# A minibinder for a phasin helical surface

A lone phenylalanine stands out on this site, the only aromatic side chain in a long helical surface that mixes greasy residues with small and polar ones. The surface belongs to our target, a phasin family protein from Nisaea, and the sequence may cover just one domain.

The target sequence: MAKQENPFLNIDFQKIMTEFKMPGIDADALMNAQQKNIEAITAANQLAAEGMQAIGKRQAELFQQAIAESQKALGELMAQGAPEDRVAKQAETVKTTIERTVANIREISEMLAKSNQEAFDVINKRIAESLDEVQSLSSKK

The starting binder, a 72-residue minibinder: GRRDRRERRERRERRARLAQRVIARAERRHAALQRRIAGAGGGSPDLIREILLAPLEDAPVVIEVILLVAPD

Computed backbone of the complex, before any changes:
Amino acid sequence: MAKQENPFLNIDFQKIMTEFKMPGIDADALMNAQQKNIEAITAANQLAAEGMQAIGKRQAELFQQAIAESQKALGELMAQGAPEDRVAKQAETVKTTIERTVANIREISEMLAKSNQEAFDVINKRIAESLDEVQSLSSKK
Amino acid sequence: GRRDRRERRERRERRARLAQRVIARAERRHAALQRRIAGAGGGSPDLIREILLAPLEDAPVVIEVILLVAPD
């Protein structure tokens, strides 16, 4: 690549930095820092994608539980002959369905927050490294 | 009489068919969401919003089925 994800044909950042070098700037250090930044962003995106797939799997499990409960209620009501008991059971089922819905939203929200935190931690660590690198350059003078 | 019992049975069976359609529609919508999640390289804002709202779309399905099969 230089690889090159670089669809920019033969763009060579090393050559560009050499031709337009500014006094007091270490071109090799800047290129290395930029490569590290790209790697951190790529890793954070991969963590976010993995988190999204885990969240989708959990959401599918929760949906299947809701459908199974609906099918069970339909089967029981079609087989039942005593309607008064079914009204009370039906109200209880609606109540528990609402309670489960709130819990499911909380669980998915917590999984999303955790996934975002993991990706952010990768970026935050890279930011801290970048600050140390800048301080090291200042000390070298 | 006999005619009244037949009419009650036919209404119940119609409600059951409607409940099955509600379930099937929800399953198709969910399958479409899962295909989008599997095909995404990362979460877009629209996909994230849809995932967070999915439980709010699932609850009406369960409740609607329960109400459709309610006793007369």

Every structure and binding effect here is computed, and none is measured.

The binder lays two helices along the target. Ala26, Glu27 and His30 from its first helix, and Asp58 from its second, surround that phenylalanine, the target's Phe63. A script chooses the mutations, always in the binder, and each variant is built on the best design so far and compared with it.

## 1. Both helices and the tail

We begin with Glu27 to Arg, Asp58 to Val, Val61 to Gln and Ala70 to Glu, and the takeaway is that predicted binding deteriorates sharply.

Beforehand, Glu27 and Asp58 lie against the target's Phe63, and Asp58 hydrogen-bonds to its Gln59. Val61 and Ala70 only graze the target's Ile67 and Gln90, respectively. Afterwards, the model cannot place the binder reliably, so we have no new contacts to read and cannot blame any one mutation. We keep the starting design.

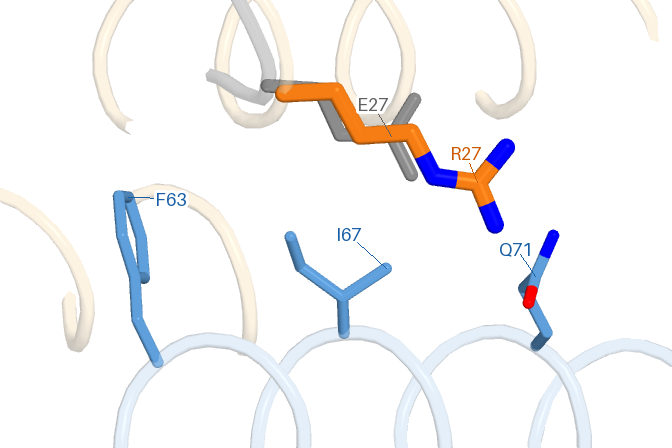
Glu27 to Arg near the target's Phe63, Ile67 and Gln71, with the old side chain gray, the new one orange and target residues blue. The close-ups each come from a single predicted structure, whose polar contacts are dashed; some don't hold up in repeat predictions, and the text doesn't count them.

## 2. Positions 27 and 66

Glu27 to Arg with Ile66 to Val gives a binder predicted to be superior to the best design so far.

Arginine rests on the target's Phe63, as glutamate did. In the second helix, the shorter valine keeps the target's Gln90 and Thr93 but gives up Val94. These contacts don't explain the gain, and we cannot divide the credit. Both mutations go forward.

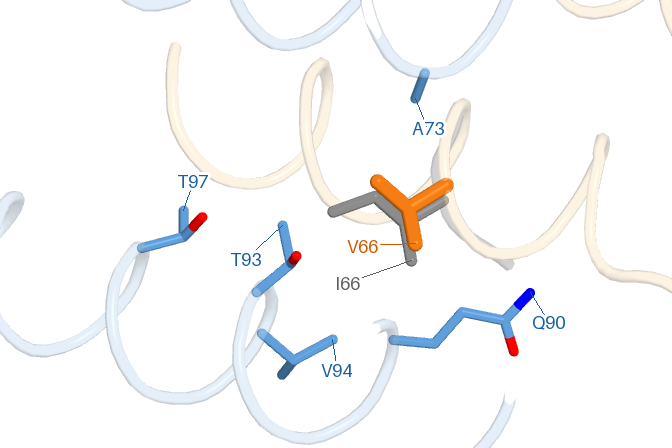
Ile66 to Val, with the target's Gln90, Thr93 and Val94.

## 3. Positions 30 and 71

How do His30 to Met and Pro71 to Val compare? Predicted binding is weaker.

In the first helix, His30 spans the target's Ala60 and Phe63, while methionine keeps only Phe63. In the tail, valine loses proline's light touch on the target's Arg86 and Gln90. A flat ring may suit position 30 better than a flexible chain, though either mutation could be responsible. We keep neither.

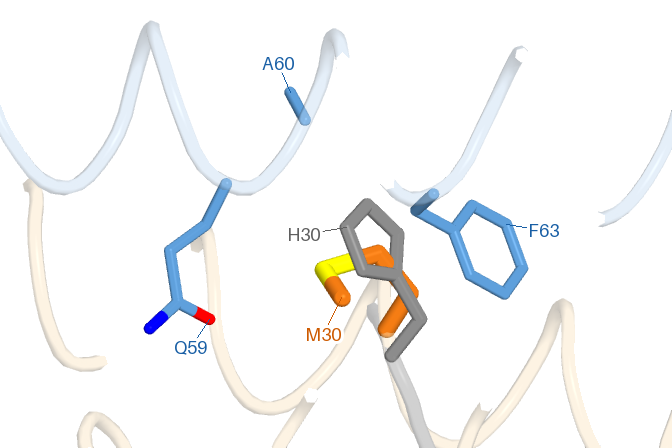
His30 to Met beside the target's Gln59, Ala60 and Phe63.

## 4. Position 19

After Ala19 to Leu, modelled binding of the target deteriorates.

The larger side chain still only brushes the target's Leu74. Along the same helix, Arg12, Gln20 and Ile23 lose their hold on the target's Leu77, Leu74 and Ser70, respectively, although the second helix gains some contact. Extra bulk seems to nudge the first helix out of place, so alanine stays.

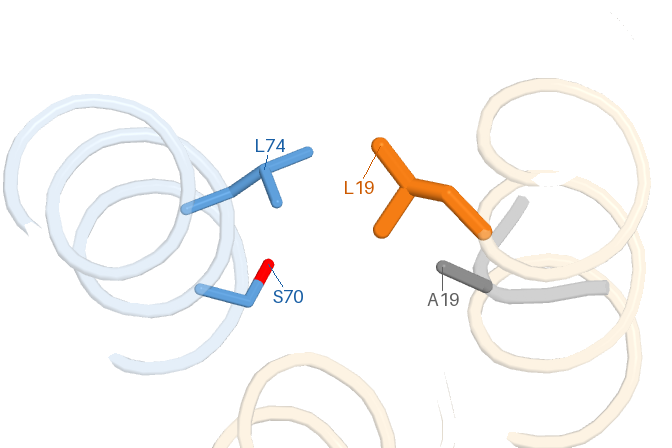
Ala19 to Leu near the target's Ser70 and Leu74.

## 5. Position 27

Next comes Arg27 to Ala, which weakens predicted affinity for the target.

Arginine lies against the target's Phe63, and alanine hardly reaches it. A long polar side chain has a hydrocarbon stem that can cover an aromatic ring while its tip stays in water. Losing that cover is the likely cost, and we retain arginine.

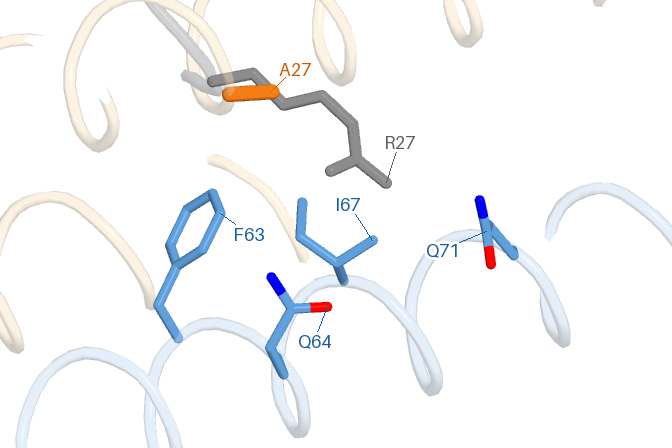
Arg27 to Ala, with the target's Phe63, Gln64, Ile67 and Gln71.

## 6. Positions 54 and 70

With Ala54 to Val and Ala70 to Ser, the binder is expected to bind the target more loosely.

In the second helix, valine sits against the target's Gln59 just as alanine did, and the binder's Ile51 gains a backbone hydrogen bond to that glutamine. In the tail, serine turns a glancing contact with the target's Gln90 into a hydrogen bond. The contacts don't account for the decline, and we drop both mutations.

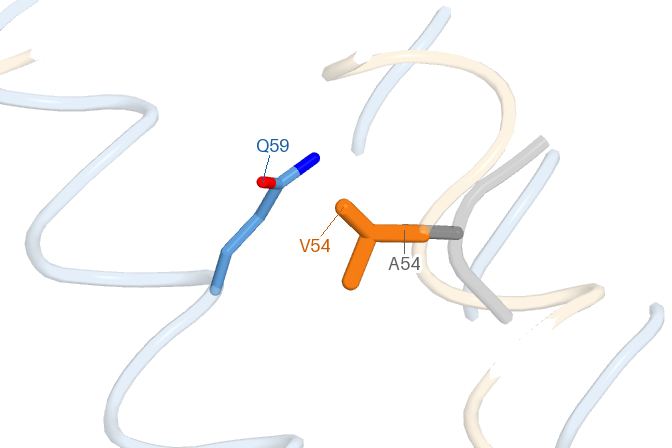
Ala54 to Val next to the target's Gln59.

## 7. Positions 27 and 62

Here's the takeaway for Arg27 to Ser with Val62 to Met: predicted binding falls steeply.

Serine, like alanine, makes only faint contact with the target's Phe63. Methionine keeps valine's partners on the target, Ala66, Glu69 and Thr97, but the binder's neighbouring Ile63 comes away from the target's Val94 and Thr97. Lost cover on the ring and crowding along the second helix may both contribute. Neither mutation survives.

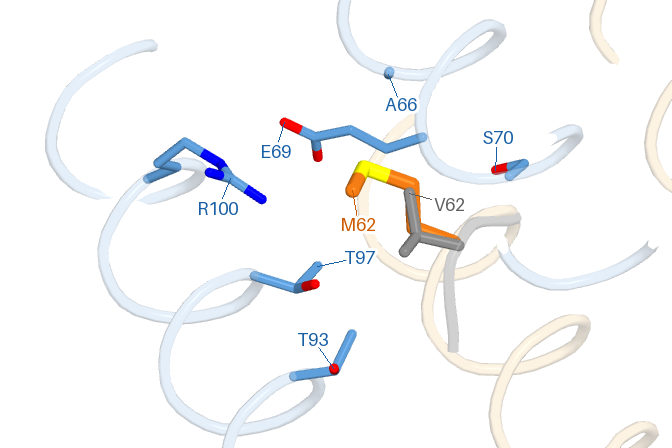
Val62 to Met among the target's Ala66, Glu69 and Thr97.

## 8. The amino terminus and the turn

Together, Gly1 to Asp, Leu33 to Phe, Gly43 to Pro and Leu47 to Ile should, by prediction, make a better binder than the best design so far.

Phe33 settles against the target's Gln59, which leucine only skimmed. Pro43, in the loop between the helices, firms up contact with the target's Met52, and Ile47 now grazes it too. The binder's Ile51 gains contact with the target's Ile55 and a backbone hydrogen bond to Gln59. Position 1 stays clear of the interface.

An aromatic face suits a glutamine side chain, and proline can stiffen a loop while offering methionine a greasy ring. Either could help, but no mutation is isolated. All four go forward.

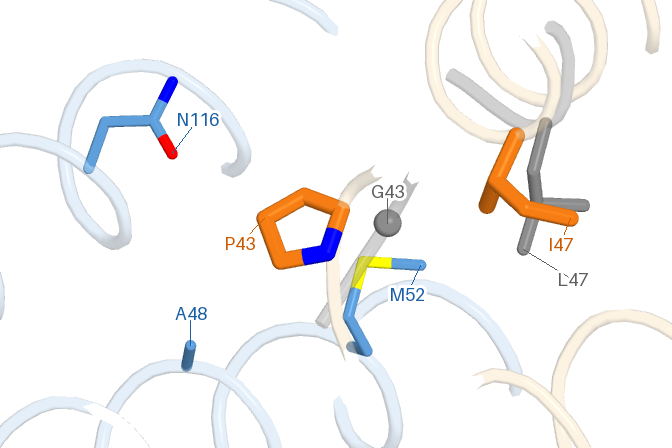
Gly43 to Pro and Leu47 to Ile, with the target's Ala48, Met52 and Asn116.

## 9. Position 12

Arg12 to Thr, against the best design so far, comes out about equivalent in predicted binding.

Threonine keeps arginine's contact with the target's Leu77 and adds Met78. This outer stretch of the first helix apparently needs neither length nor positive charge. With no clear gain, arginine remains.

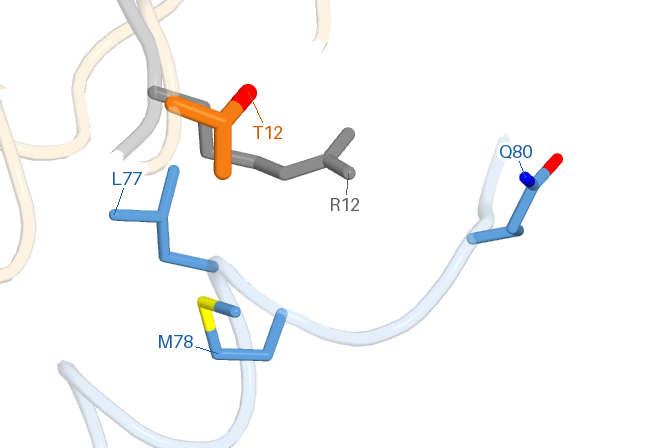
Arg12 to Thr near the target's Leu77, Met78 and Gln80.

## 10. Position 60

After Pro60 to Leu, computed binding improves.

Neither residue makes lasting contact with the target, yet the interface shifts. The binder's Ile37 gains the target's Met52 and Gly56, and Asp58 gains the target's Ala66, while the binder's Leu56 lets go of the target's Ile105.

Proline lacks the backbone hydrogen that a helix uses for bonding, whereas leucine forms helices readily. The benefit plausibly comes from a better-shaped second helix. We carry Leu60 forward.

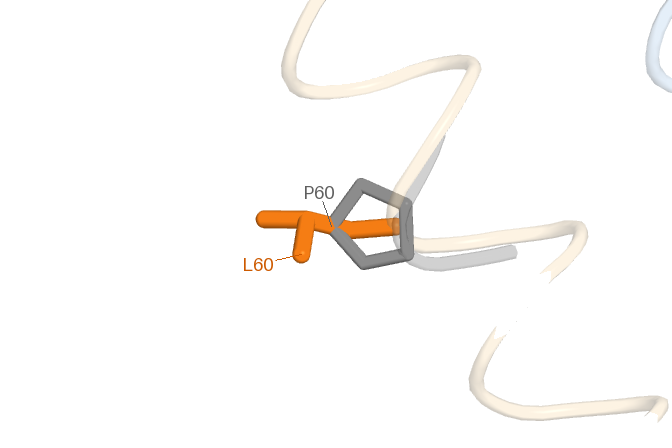
Pro60 to Leu, with no target residue close enough to be drawn.

## 11. Positions 30 and 48

Now take His30 to Val with Ile48 to Phe, a pair that lowers predicted affinity.

Valine keeps the target's Phe63 but loses its Ala60, just as methionine did, and the binder's Phe33 slips off the target's Gln59. In the second helix, Phe48 meets the target's Leu112, as isoleucine did. The repeated loss of Ala60 suggests that histidine fits best, although it is never replaced alone. We discard both mutations.

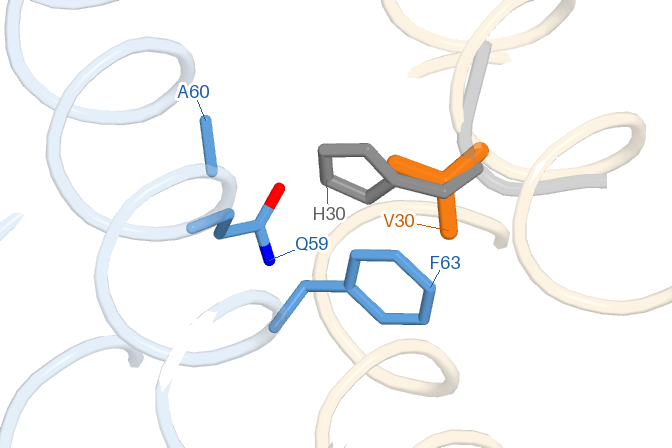
His30 to Val beside the target's Gln59, Ala60 and Phe63.

## 12. Positions 12 and 41

With Arg12 to Pro and Gly41 to Tyr, the binder is predicted to hold the target about as tightly as before.

Proline reduces the contact with the target's Leu77 to a graze. In the loop, tyrosine trades a faint touch on the target's Asn45 for one on its Ala48. Both positions seem peripheral, and we adopt neither mutation.

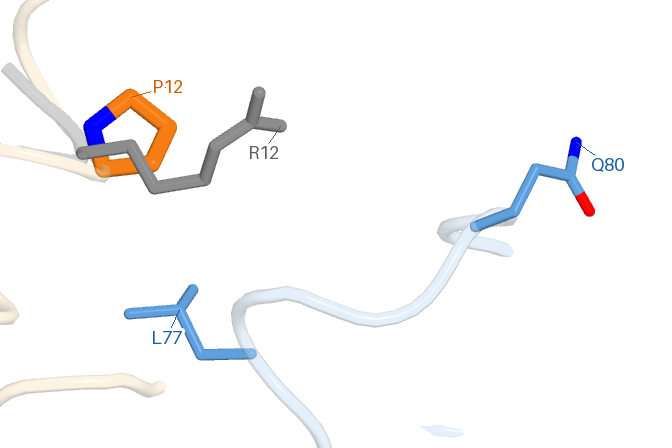
Arg12 to Pro near the target's Leu77 and Gln80.

## 13. Position 55

For Pro55 to His, the takeaway is poorer predicted binding.

Proline nestles against the target's Asn104 and Ile105. Histidine keeps Ile105 but leaves Asn104 for the target's Leu62 and Ile108. The binder's Asp58 gains a hydrogen bond to the target's Gln59, while Ile51 loses its own, and the binder's Leu52 leaves the target's Ser109.

A larger, polar ring probably fits this greasy patch badly and displaces its neighbours. Unlike Pro60, this proline faces the target, and we keep it.

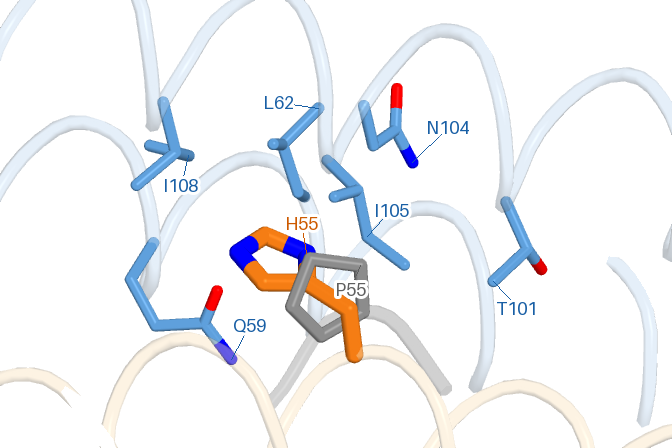
Pro55 to His among the target's Leu62, Asn104, Ile105 and Ile108.

## 14. Position 48

In terms of predicted binding, Ile48 to Gly leaves us on par with the best design so far.

Removing the side chain erases the contact with the target's Leu112, while the binder's distant Pro71 picks up the target's Arg86. The Leu112 contact looks like a good hydrophobic match but appears dispensable. Isoleucine stays, as nothing is clearly gained.

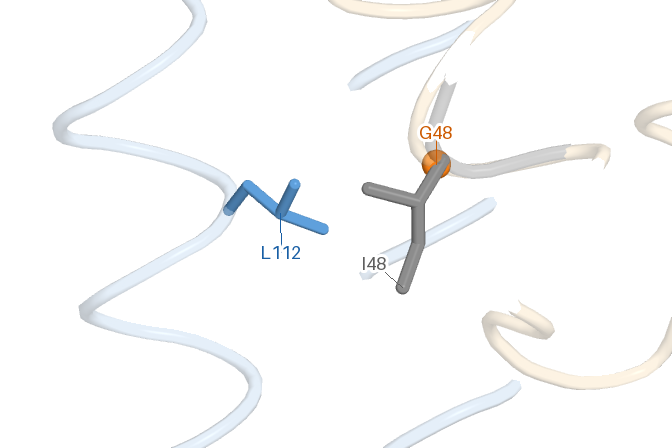
Ile48 to Gly beside the target's Leu112.

## 15. Positions 16 and 48

Set Ala16 to Val and Ile48 to Val against the best design so far, and modelled binding is much the same.

In the first helix, alanine skims the target's Leu74, Leu77 and Met78, whereas valine makes firmer contact with Leu74. Val48 still reaches the target's Leu112. These greasy swaps seem tolerated, but we take neither.

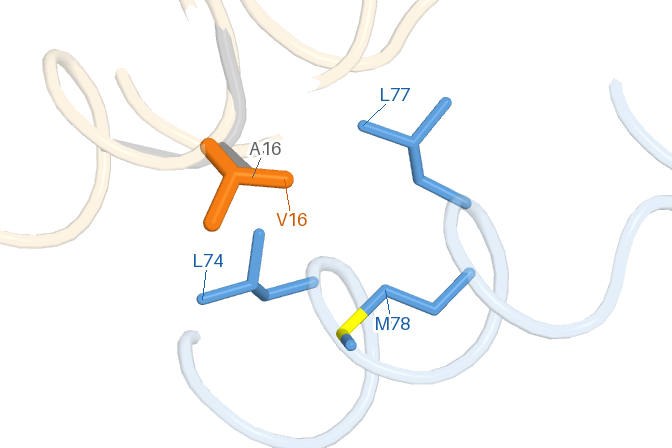
Ala16 to Val, with the target's Leu74, Leu77 and Met78.

## 16. Positions 42 and 52

After Gly42 to His and Leu52 to Lys, predicted binding remains comparable.

In the loop, histidine swaps a slight touch on the target's Met52 for a hydrogen bond to its Asn45. In the second helix, lysine contacts the target's Leu112 instead of Ser109, and the binder's Ile37, Ile48 and Ile51 each lose some packing. Gains and losses may cancel, and the design stays unchanged.

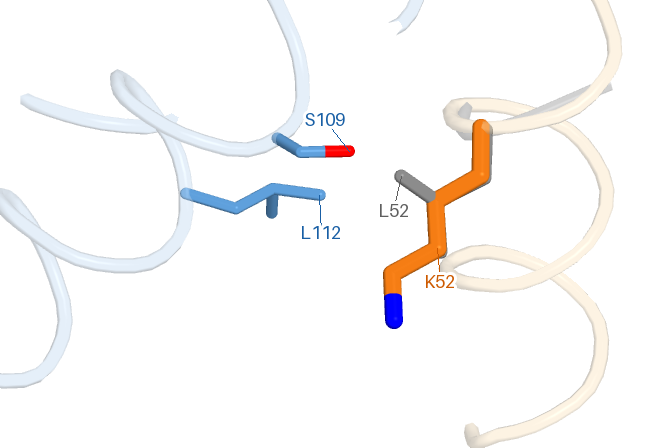
Leu52 to Lys near the target's Ser109 and Leu112.

## 17. Positions 33 and 58

Consider Phe33 to Asn with Asp58 to Pro, which weakens predicted affinity severely.

Asparagine loses phenylalanine's contact with the target's Gln59. Along that helix, His30 leaves the target's Ala60, Gln34 loses its hydrogen bond to the backbone of the target's Gly56, and Ile37 leaves the target's Met52.

Proline keeps aspartate's partners, the target's Phe63 and Ala66, but may distort the second helix. Both variants that replace Asp58 fare very badly, though both carry other mutations. We reject the pair.

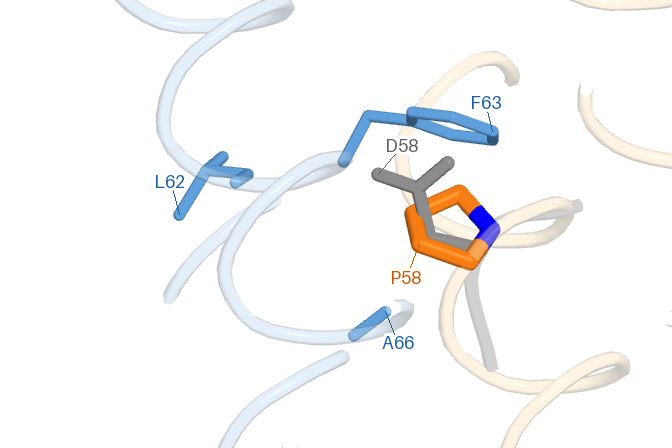
Asp58 to Pro, with the target's Leu62, Phe63 and Ala66.

## 18. Positions 20 and 27

Given Gln20 to Leu and Arg27 to Glu, the binder is expected to bind much like the best design so far.

Leucine takes over glutamine's contact with the target's Leu74, and glutamate takes over arginine's with its Phe63, while the binder's far end loses some contact. Tolerating a charge reversal, but not alanine, suggests that reach matters more than charge at position 27. Neither mutation is kept.

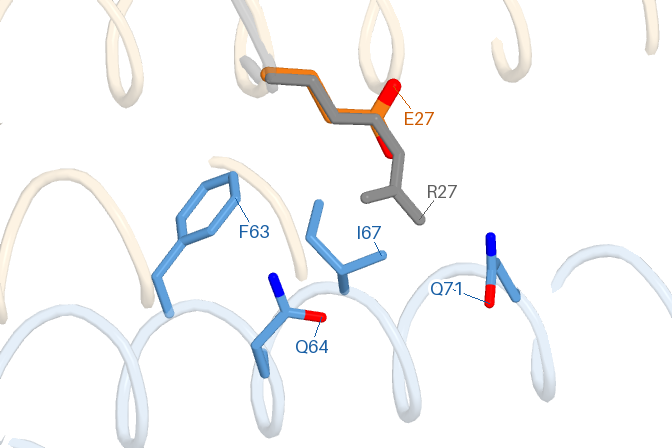
Arg27 to Glu, with the target's Phe63, Gln64, Ile67 and Gln71.

## 19. Positions 16 and 54

For Ala16 to Met with Ala54 to Leu, predicted binding holds steady.

Methionine lies firmly across the target's Leu74, Leu77 and Met78, and leucine presses on its Gln59, all of which the alanines only grazed. Meanwhile, the binder's Ile37 loses the target's Gly56. The added greasy contact brings no clear benefit, so both alanines remain.

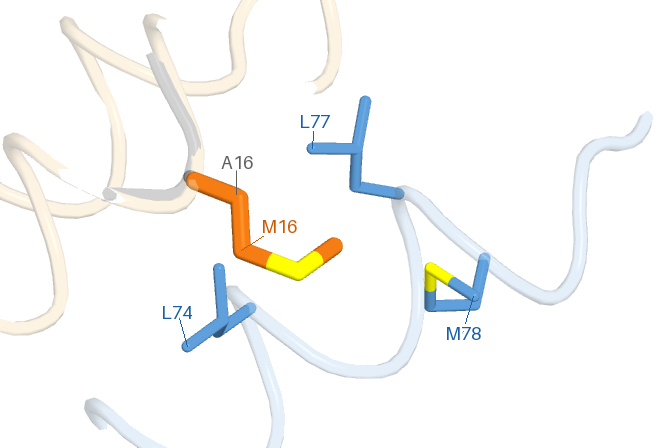
Ala16 to Met beside the target's Leu74, Leu77 and Met78.

## What this target wants

The best design overall is variant 10, which carries Gly1 to Asp, Glu27 to Arg, Leu33 to Phe, Gly43 to Pro, Leu47 to Ile, Pro60 to Leu and Ile66 to Val. It is predicted to bind far better than the starting design, with a confidently modelled interface.

Its sequence: DRRDRRERRERRERRARLAQRVIARARRRHAAFQRRIAGAGGPSPDIIREILLAPLEDALVVIEVVLLVAPD

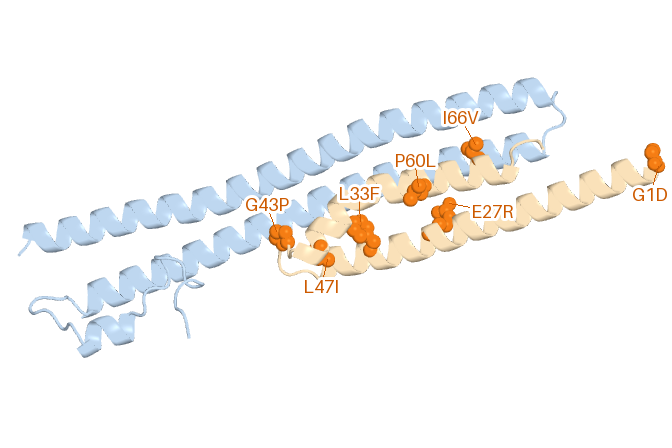
The final complex, with the target pale blue, the binder pale orange and side chains that differ from the start as orange spheres.

The predictions favor a binder that closely covers the target's Phe63. That means a long side chain at binder position 27, with either charge apparently acceptable, and probably His30 and Asp58 beside it. Further along, they favor a design with Phe33 against the target's Gln59, Gln34 bonded to the target's backbone, and Ile37, Pro43 and Ile51 around the target's Met52, although these are not tested singly.

In the second helix, the predictions favor compact Pro55 against the target's Asn104 and Ile105, and helix-friendly leucine at position 60, away from the interface. Valines at 62 and 66 suit the surface around the target's Thr97 and Thr93, on less direct evidence. Binder positions 12, 16 and 48 look permissive, and extra contact at 12 or 16 brings no clear reward.

The predictions argue against a short side chain at 27, leucine's bulk at 19, a larger polar ring at 55 and proline at 60, and more tentatively against replacing His30 or Asp58.